The binder, a nanobody, covers a helix rich in charged residues on oxidized purine nucleoside triphosphate hydrolase, along with a neighbouring strand and loops. All structures and binding outcomes here are computational estimates, and none has been measured.

Target sequence: MKKILTLLIIQKEDKILLGLKKHGFGMGKWNGFGGKVNKGETIEDAAQRELLEESGLVVQSMEKIGVLNFVWQGNPEIWEVNIFKAHEFIGQPQETEEMRPRWFLLKDIPFEAMWPDDKHWLPLFLENKKFKGIFLFNQSNVIESYNLYES

Starting nanobody: QVQLVESGGGLVQAGGSLRLACIASGRTDSISIMAWFRQAPGKEREFVAAIRWKGGKTYYGESVKGRFTISRDNAKNTVYLQMNRLKPEDTAVYFCAALVSLSSDSSRYVLKVFWGQGTQVTVSS

In silico complex, binder last:
Amino acid sequence: MKKILTLLIIQKEDKILLGLKKHGFGMGKWNGFGGKVNKGETIEDAAQRELLEESGLVVQSMEKIGVLNFVWQGNPEIWEVNIFKAHEFIGQPQETEEMRPRWFLLKDIPFEAMWPDDKHWLPLFLENKKFKGIFLFNQSNVIESYNLYES
Amino acid sequence: QVQLVESGGGLVQAGGSLRLACIASGRTDSISIMAWFRQAPGKEREFVAAIRWKGGKTYYGESVKGRFTISRDNAKNTVYLQMNRLKPEDTAVYFCAALVSLSSDSSRYVLKVFWGQGTQVTVSS
Repeated sequence: MKKILTLLIIQKEDKILLGLKKHGFGMGKWNGFGGKVNKGETIEDAAQRELLEESGLVVQSMEKIGVLNFVWQGNPEIWEVNIFKAHEFIGQPQETEEMRPRWFLLKDIPFEAMWPDDKHWLPLFLENKKFKGIFLFNQSNVIESYNLYES
Repeated sequence: QVQLVESGGGLVQAGGSLRLACIASGRTDSISIMAWFRQAPGKEREFVAAIRWKGGKTYYGESVKGRFTISRDNAKNTVYLQMNRLKPEDTAVYFCAALVSLSSDSSRYVLKVFWGQGTQVTVSS
């Protein structure tokens, strides 16, 4: 079983835009903007839709920069997260019911308040290197093993 | 292509109401979301409201929640923004936007966001 998701991070010069998840799975962690791809929706359309719903922003272009598969021990579902970068946007970041957006300088990225995989792949993202990977989490959301490579 | 024409702007006293309309034409079958943005003088555009083309789920910016209502008339390819209890802070040019599902006919990925020309809303104190 495979769940297809998106994650979009806007990078502008020496900053990235993250959102604090306000509810549900991942609450209290900073993340990019995204979610599940709906029936009849392309992955790219889902990425833009989630960005709009969670932050009030639209982008005019985006690049798919990575694909990560996540597996939790004891759960047969595989989460395929399609990761996008954008640079140009229209609108101003707005807090929504789901997320509270904030710009972070690259040197100030709050890795301790993010999912533990981010410190492994985000450096590749910031260097514009394409990547693929798989992360195995235990039931306490700790990484058991992973494989990450440039593609 | 999608063309968007806004109407319904004007001058209104604080506390009043206006109804904006956005008529979509062209390849409207490819629209995924219709939205309203606004831009006050000296400021960047900000999100106001959006409606999914299918299913009709709606989303609102925090500053307009509870006062504005976005809706769609399927028969007319038209999206409306009902603006109630208007405040001077709502004064802006209001833009309709269509987020269009991209085709896979290119090796590069470019999202298509189509914009109308805007309609002025002025709320006097």

Numbering runs sequentially along each chain and follows no antibody scheme. Mutated residues always belong to the binder, whose variable loops are CDR1, CDR2 and CDR3. Each mutant is compared with the parent sequence, the best design so far.

## R52Y

In CDR2, Arg52 forms a salt bridge with target Glu53 but lies against the like-charged target Arg49. What does tyrosine do here?

Result: R52Y is predicted to weaken binding. Tyr52 still meets target Arg49, but the lost salt bridge may outweigh any relief from repulsion in this setting.

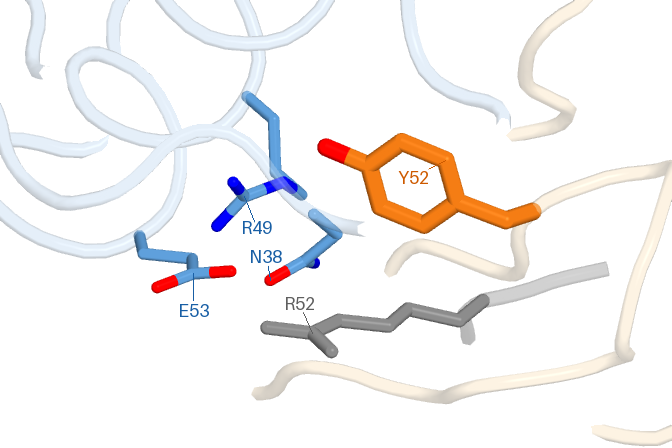
R52Y near target Asn38, Arg49 and Glu53, with the old side chain gray, the new one orange and target residues blue. The close-ups each come from a single predicted structure, whose polar contacts are dashed; the description keeps to bonds found in a majority of the models.

## Y59K+V100R+L102F

Tyr59 in CDR2 hydrogen-bonds to target Glu53, while Val100 and Leu102 in CDR3 make no lasting contact. What if all three change?

Result: The combination is predicted to be neutral. Lys59 trades the hydrogen bond for a salt bridge with target Glu98, perhaps an even exchange. Arg100 only grazes the target, and Phe102 stays clear.

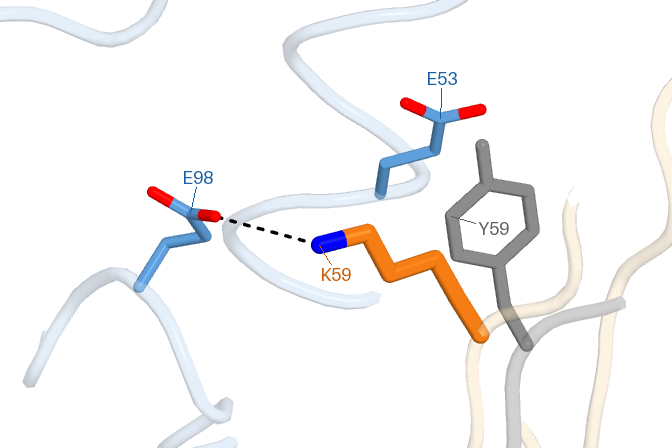
Y59K beside target Glu53 and Glu98.

## S101K

Ser101 in CDR3 hydrogen-bonds to target Asp45. How does a positively charged lysine compare?

Result: This mutant is less likely to bind, by the model. Lys101 forms a salt bridge with target Asp45, but contacts with target Val58, Gln92 and Glu53 are lost elsewhere, possibly costing more than the new pair provides.

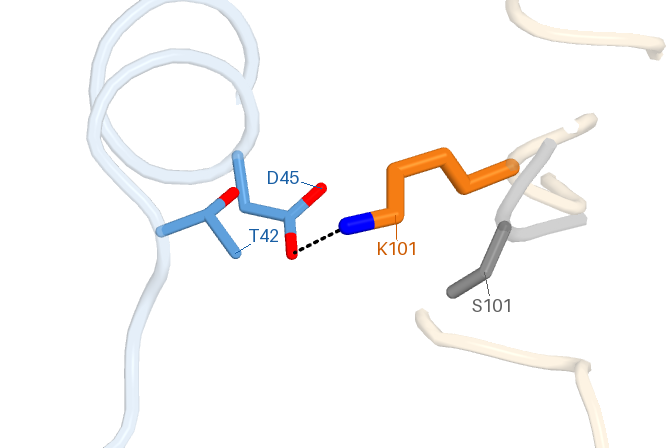
S101K near target Thr42 and Asp45, with the old binder overlaid on the new pose.

## L99Y

Leu99 in CDR3 rests against Gln48 on the target helix. What happens with tyrosine?

Result: L99Y is predicted to impair binding severely. No reliable binding arrangement emerges, so crowding by the ring is only a guess.

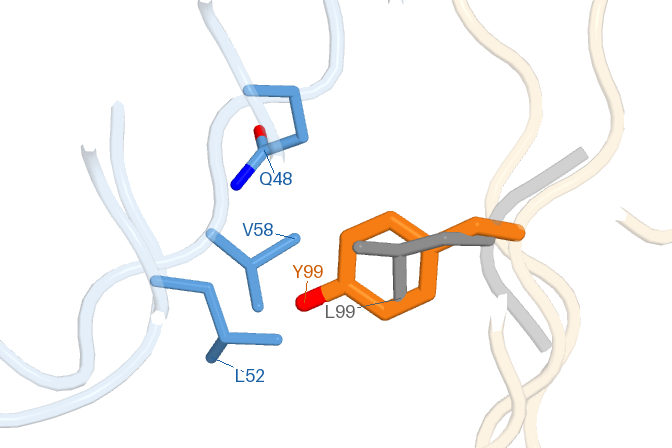
L99Y near target Gln48, Leu52 and Val58.

## Y59D+L99Y+S101N

Tyr59, Leu99 and Ser101 meet target Glu53, Gln48 and Asp45, respectively. How does replacing them together fare?

Result: The set is predicted to be strongly deleterious, and the model cannot place the binder reliably. L99Y, which behaves this way alone, may be enough to explain it.

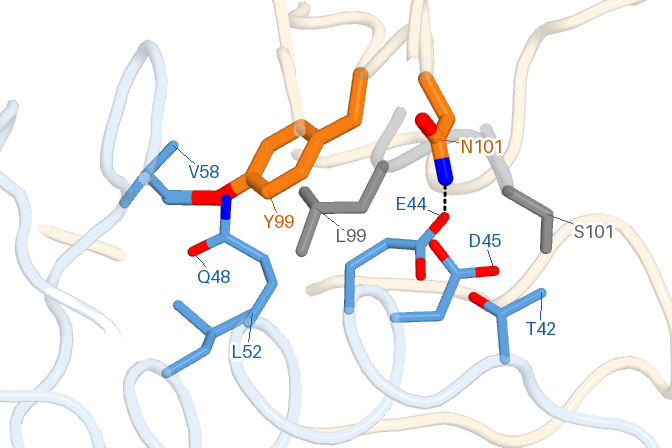
L99Y+S101N near target Asp45, Gln48 and Leu52.

## L99R

What if a flexible, charged arginine takes the place of Leu99 against target Gln48?

Result: Binding is predicted to weaken greatly, again without a dependable structure. The site may prefer a compact, nonpolar side chain.

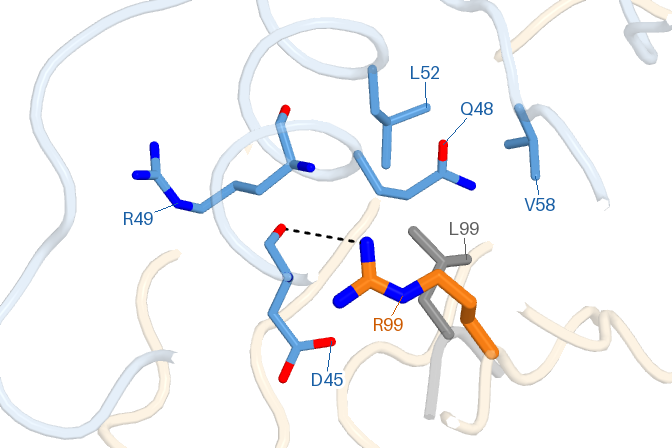
L99R near target Asp45, Gln48 and Arg49.

## A50L

Ala50 in CDR2 just brushes target Leu52. Does a larger hydrophobic side chain make a difference?

Result: A50L is predicted to be neutral. Leu50 settles against target Leu52, but losing a hydrogen bond to target Gln92 and the salt bridge to target Glu53 may cancel the gain.

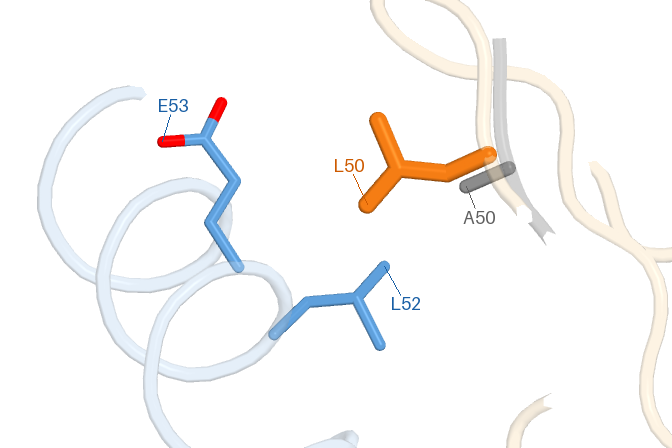
A50L beside target Leu52 and Glu53.

## Y109A

Tyr109 in CDR3 leans on target Glu44. What follows from trimming it to alanine?

Result: The mutation is predicted to impair binding. Ala109 still touches target Glu44 and gains a backbone hydrogen bond with target Met62, which apparently cannot replace the ring's broad surface.

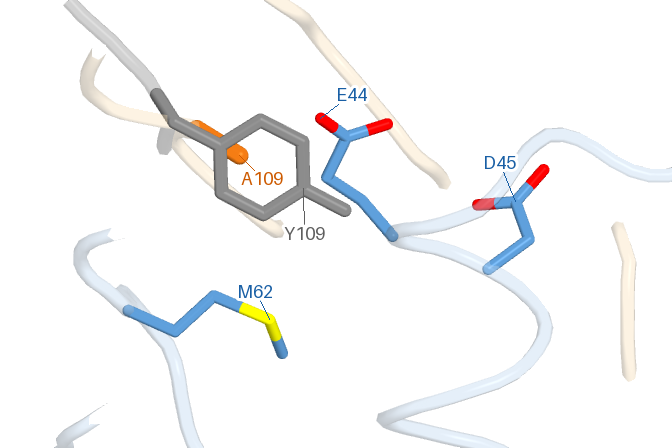
Y109A near target Glu44, Asp45 and Met62.

## V113N

Val113 in CDR3 lightly contacts target Val58 and Val59. How does a polar asparagine do?

Result: V113N is predicted to be deleterious. Asn113 hydrogen-bonds to the backbone of target Val59, while binder Leu111 loses its packing against target Gln60. A polar group may suit these nonpolar neighbours poorly.

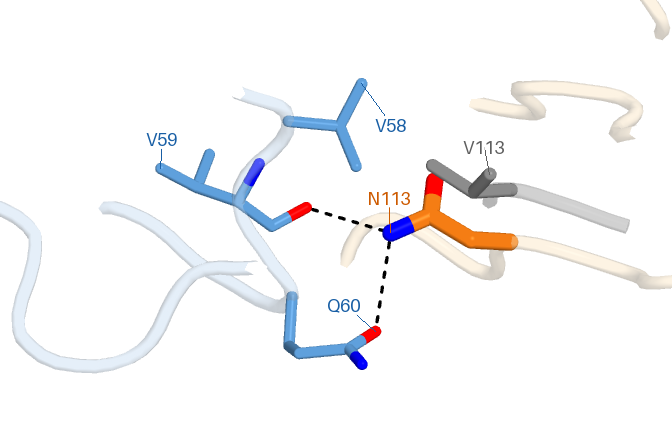
V113N beside target Val58, Val59 and Gln60.

## L102I

Leu102 in CDR3 has no regular partner on the target. Does swapping it for isoleucine matter?

Result: Predicted binding is essentially unchanged, probably because Ile102 also stays out of the interface.

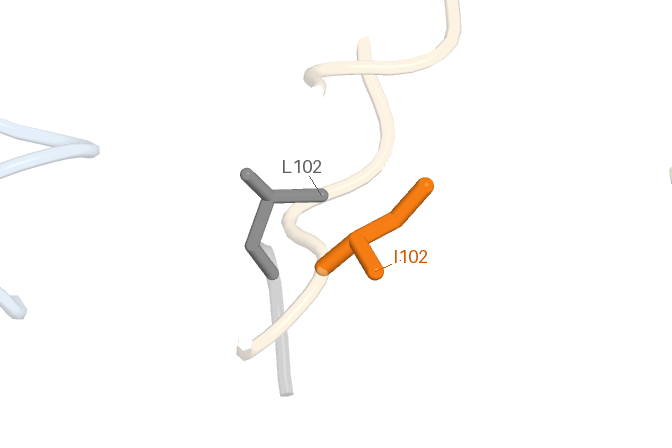
L102I, with no target residue near enough to show.

## L99W+V100N+L111N

In CDR3, Leu99 touches target Gln48 and Val100 has no consistent partner. Leu111 nestles among target Gln48, Val59, Gln60 and Met62, pairing backbones with Gln60. What do a tryptophan and two asparagines do?

Result: By the model, this mutant is far less likely to bind. Trp99 reaches target Leu52 and Val58, and Asn111 replaces packing with hydrogen bonds to target Gln48 and Val59. Bulk at 99 or lost hydrophobic contact at 111 could be responsible.

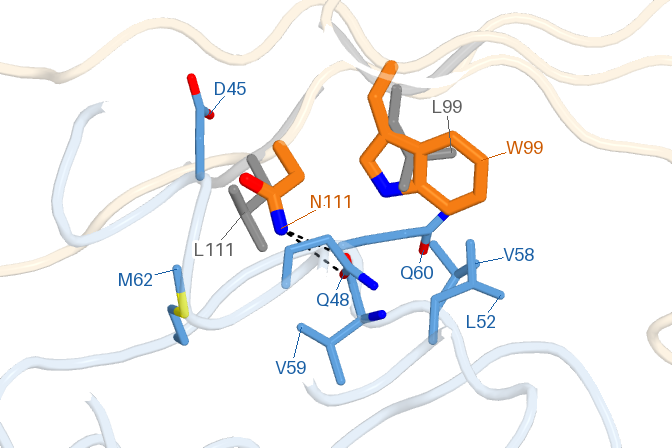
L99W+L111N near target Gln48, Leu52, Val59 and Gln60.

## R52L+Y59N+S101N

Arg52 and Tyr59 make polar bonds to target Glu53, as Ser101 does to target Asp45. What if leucine and two asparagines stand in?

Result: These mutations are predicted to weaken binding sharply. Those bonds disappear, and new ones, from binder Lys57 to target Glu53 and binder Tyr109 to target Asp45, seem unable to compensate.

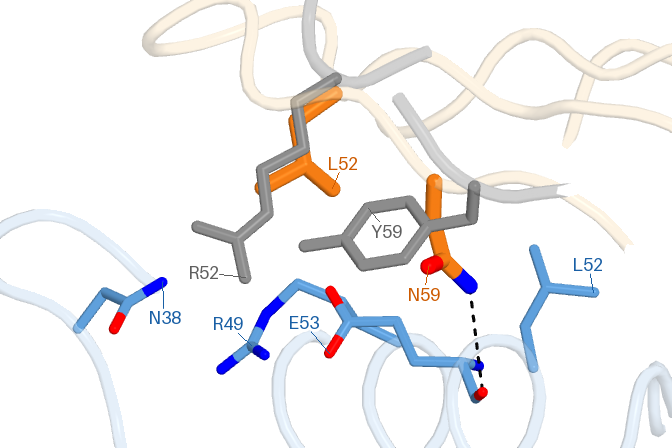
R52L+Y59N near target Arg49, Leu52 and Glu53.

## L111I

Leu111 sits against target Gln48, Val59, Gln60 and Met62. What comes of isoleucine, which branches nearer the backbone?

Result: L111I is predicted to improve binding and enters the parent sequence. Ile111 keeps the same partners, and binder Arg52 loses its salt bridge with target Glu53, so the contacts do not explain the gain.

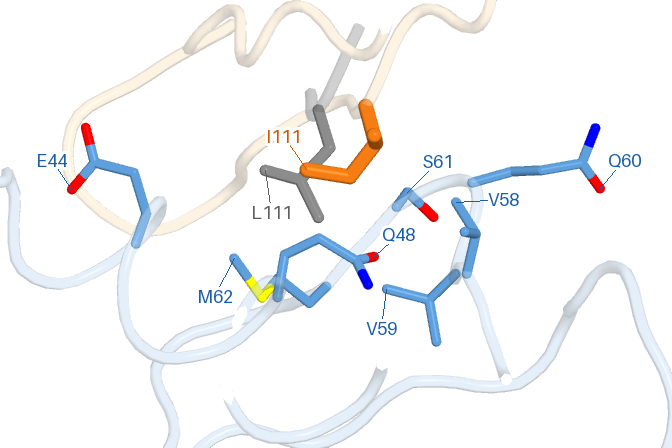
L111I among target Gln48, Val59, Gln60 and Met62.

## I33N

Ile33 in CDR1 lies against target Arg49 and Leu52. How does asparagine compare?

Result: The change is predicted to be neutral and is not kept. Asn33 only skims target Arg49, but binder Ala50 now meets target Leu52, perhaps making up the difference.

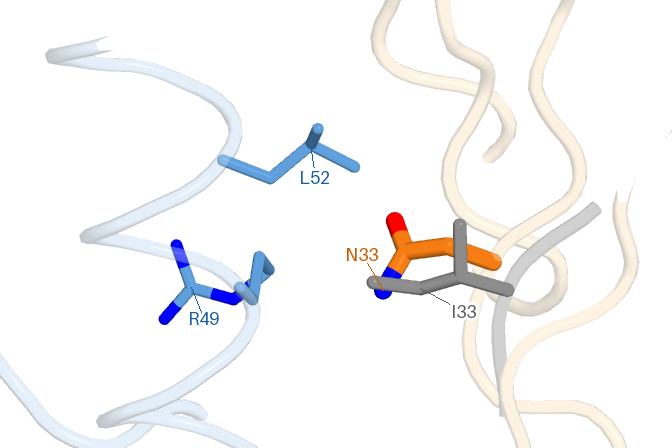
I33N near target Arg49 and Leu52.

## R52F+S101K+I111F

Arg52 now touches target Asn38 and Arg49, Ser101 bonds to target Asp45, and Ile111 contacts target Gln48, Val59, Gln60 and Met62. What do two phenylalanines and a lysine bring?

Result: Together they are predicted to strengthen binding, and this mutant becomes the parent sequence. Phe52 meets target Arg49 without charge repulsion. Lys101 forms salt bridges with target Glu44 and Asp45 and a hydrogen bond to target Thr42. Phe111 lies against target Glu44, Gln60 and Met62. Since S101K alone is predicted to be deleterious in the starting design, context probably matters, and no single mutation can take the credit.

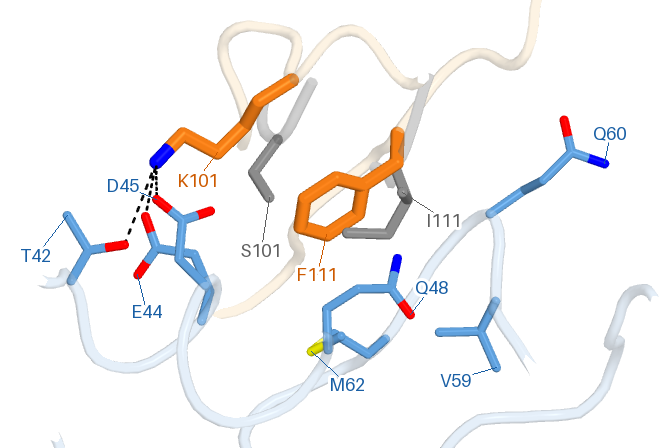
S101K+I111F near target Thr42, Glu44, Asp45, Gln60 and Met62.

## K54R

Lys54 in CDR2 makes no persistent contact with the target. What does arginine change?

Result: K54R is predicted to be neutral and is set aside. Arg54 keeps the charge and likewise finds no partner, which probably explains why.

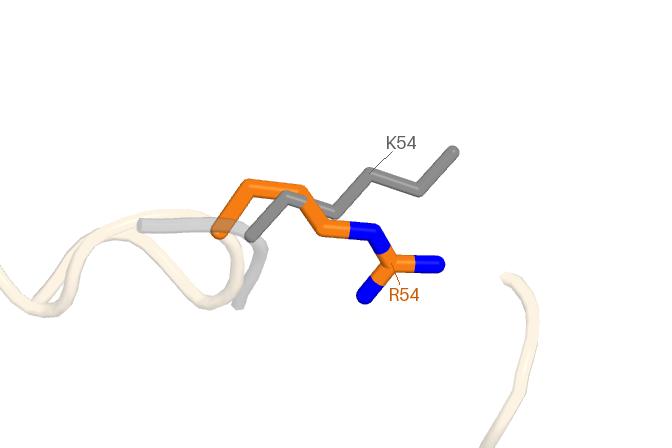
K54R, with no target residue close enough to appear.

## F111M

Phe111 rests on target Glu44, Gln60 and Met62. What happens with methionine, also hydrophobic but more flexible?

Result: F111M is predicted to impair binding greatly. Met111 holds only target Gln60, and binder Lys101 loses its bonds to target Thr42 and Glu44. The ring may help brace CDR3 so that the lysine can reach them.

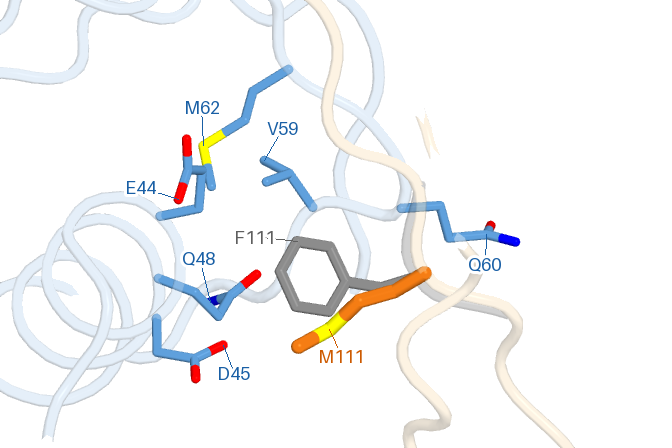
F111M near target Glu44, Gln60 and Met62.

## I33F

In the current parent sequence, Ile33 has left target Arg49 and Leu52 and merely grazes target Gln48. How does phenylalanine fare?

Result: I33F is predicted to be beneficial and is kept. Phe33 reaches target Leu52 and Val58, and binder Val113 gains a backbone hydrogen bond to target Gln60. Covering the hydrophobic patch plausibly outweighs the loss of binder Leu99's contact with target Val58 and binder Arg108's salt bridge with target Glu63.

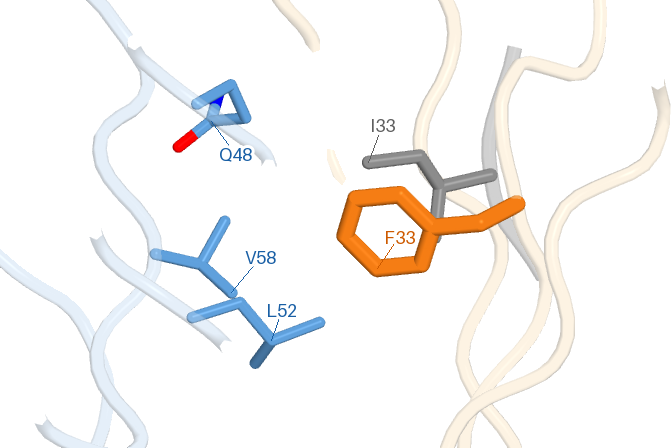
I33F near target Gln48, Leu52 and Val58.

## The resulting design

The best design overall carries I33F+R52F+S101K+L111F and, by the model, is far more likely to bind than the starting nanobody.

Final sequence: QVQLVESGGGLVQAGGSLRLACIASGRTDSISFMAWFRQAPGKEREFVAAIFWKGGKTYYGESVKGRFTISRDNAKNTVYLQMNRLKPEDTAVYFCAALVKLSSDSSRYVFKVFWGQGTQVTVSS

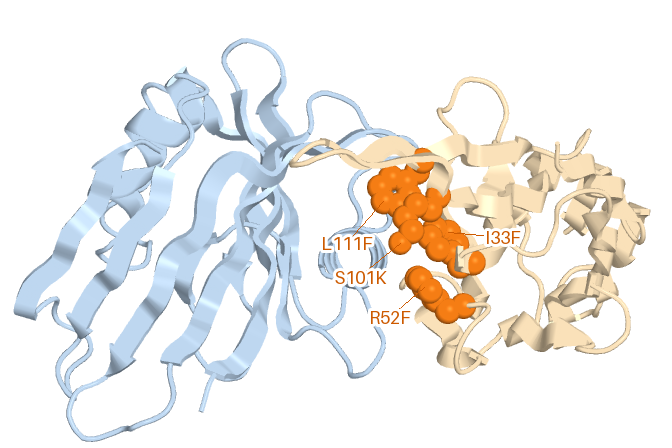
The final complex, with the target pale blue, the binder pale orange and side chains that differ from the start as orange spheres.

## What does this target want from a binder?

The predictions favor a CDR3 that joins side-chain packing with backbone pairing. Binder Ser107, Tyr109 and Phe111 pair with the backbone of target Lys64, Met62 and Gln60, and both rings rest on target Glu44 and Met62. On the helix, they favor leucine at binder position 99 against target Gln48, and lysine at 101 against target Glu44 and Asp45, though the lysine features in a gain only alongside Phe52 and Phe111.

They also favor aromatic cover, with binder Phe33 over target Leu52 and Val58, and binder Phe52 and Tyr59 along target Arg49. From the binder's framework, Phe47 meets target Leu52, while Phe37 and Trp115 meet target Ile90.

The predictions argue against tyrosine or arginine at binder position 99, alanine at 109, methionine at 111 and asparagine at 113. Conservative swaps at 54 and 102 offer little, and an added hydrogen bond or salt bridge is no assurance of better predicted binding when nearby contacts are lost.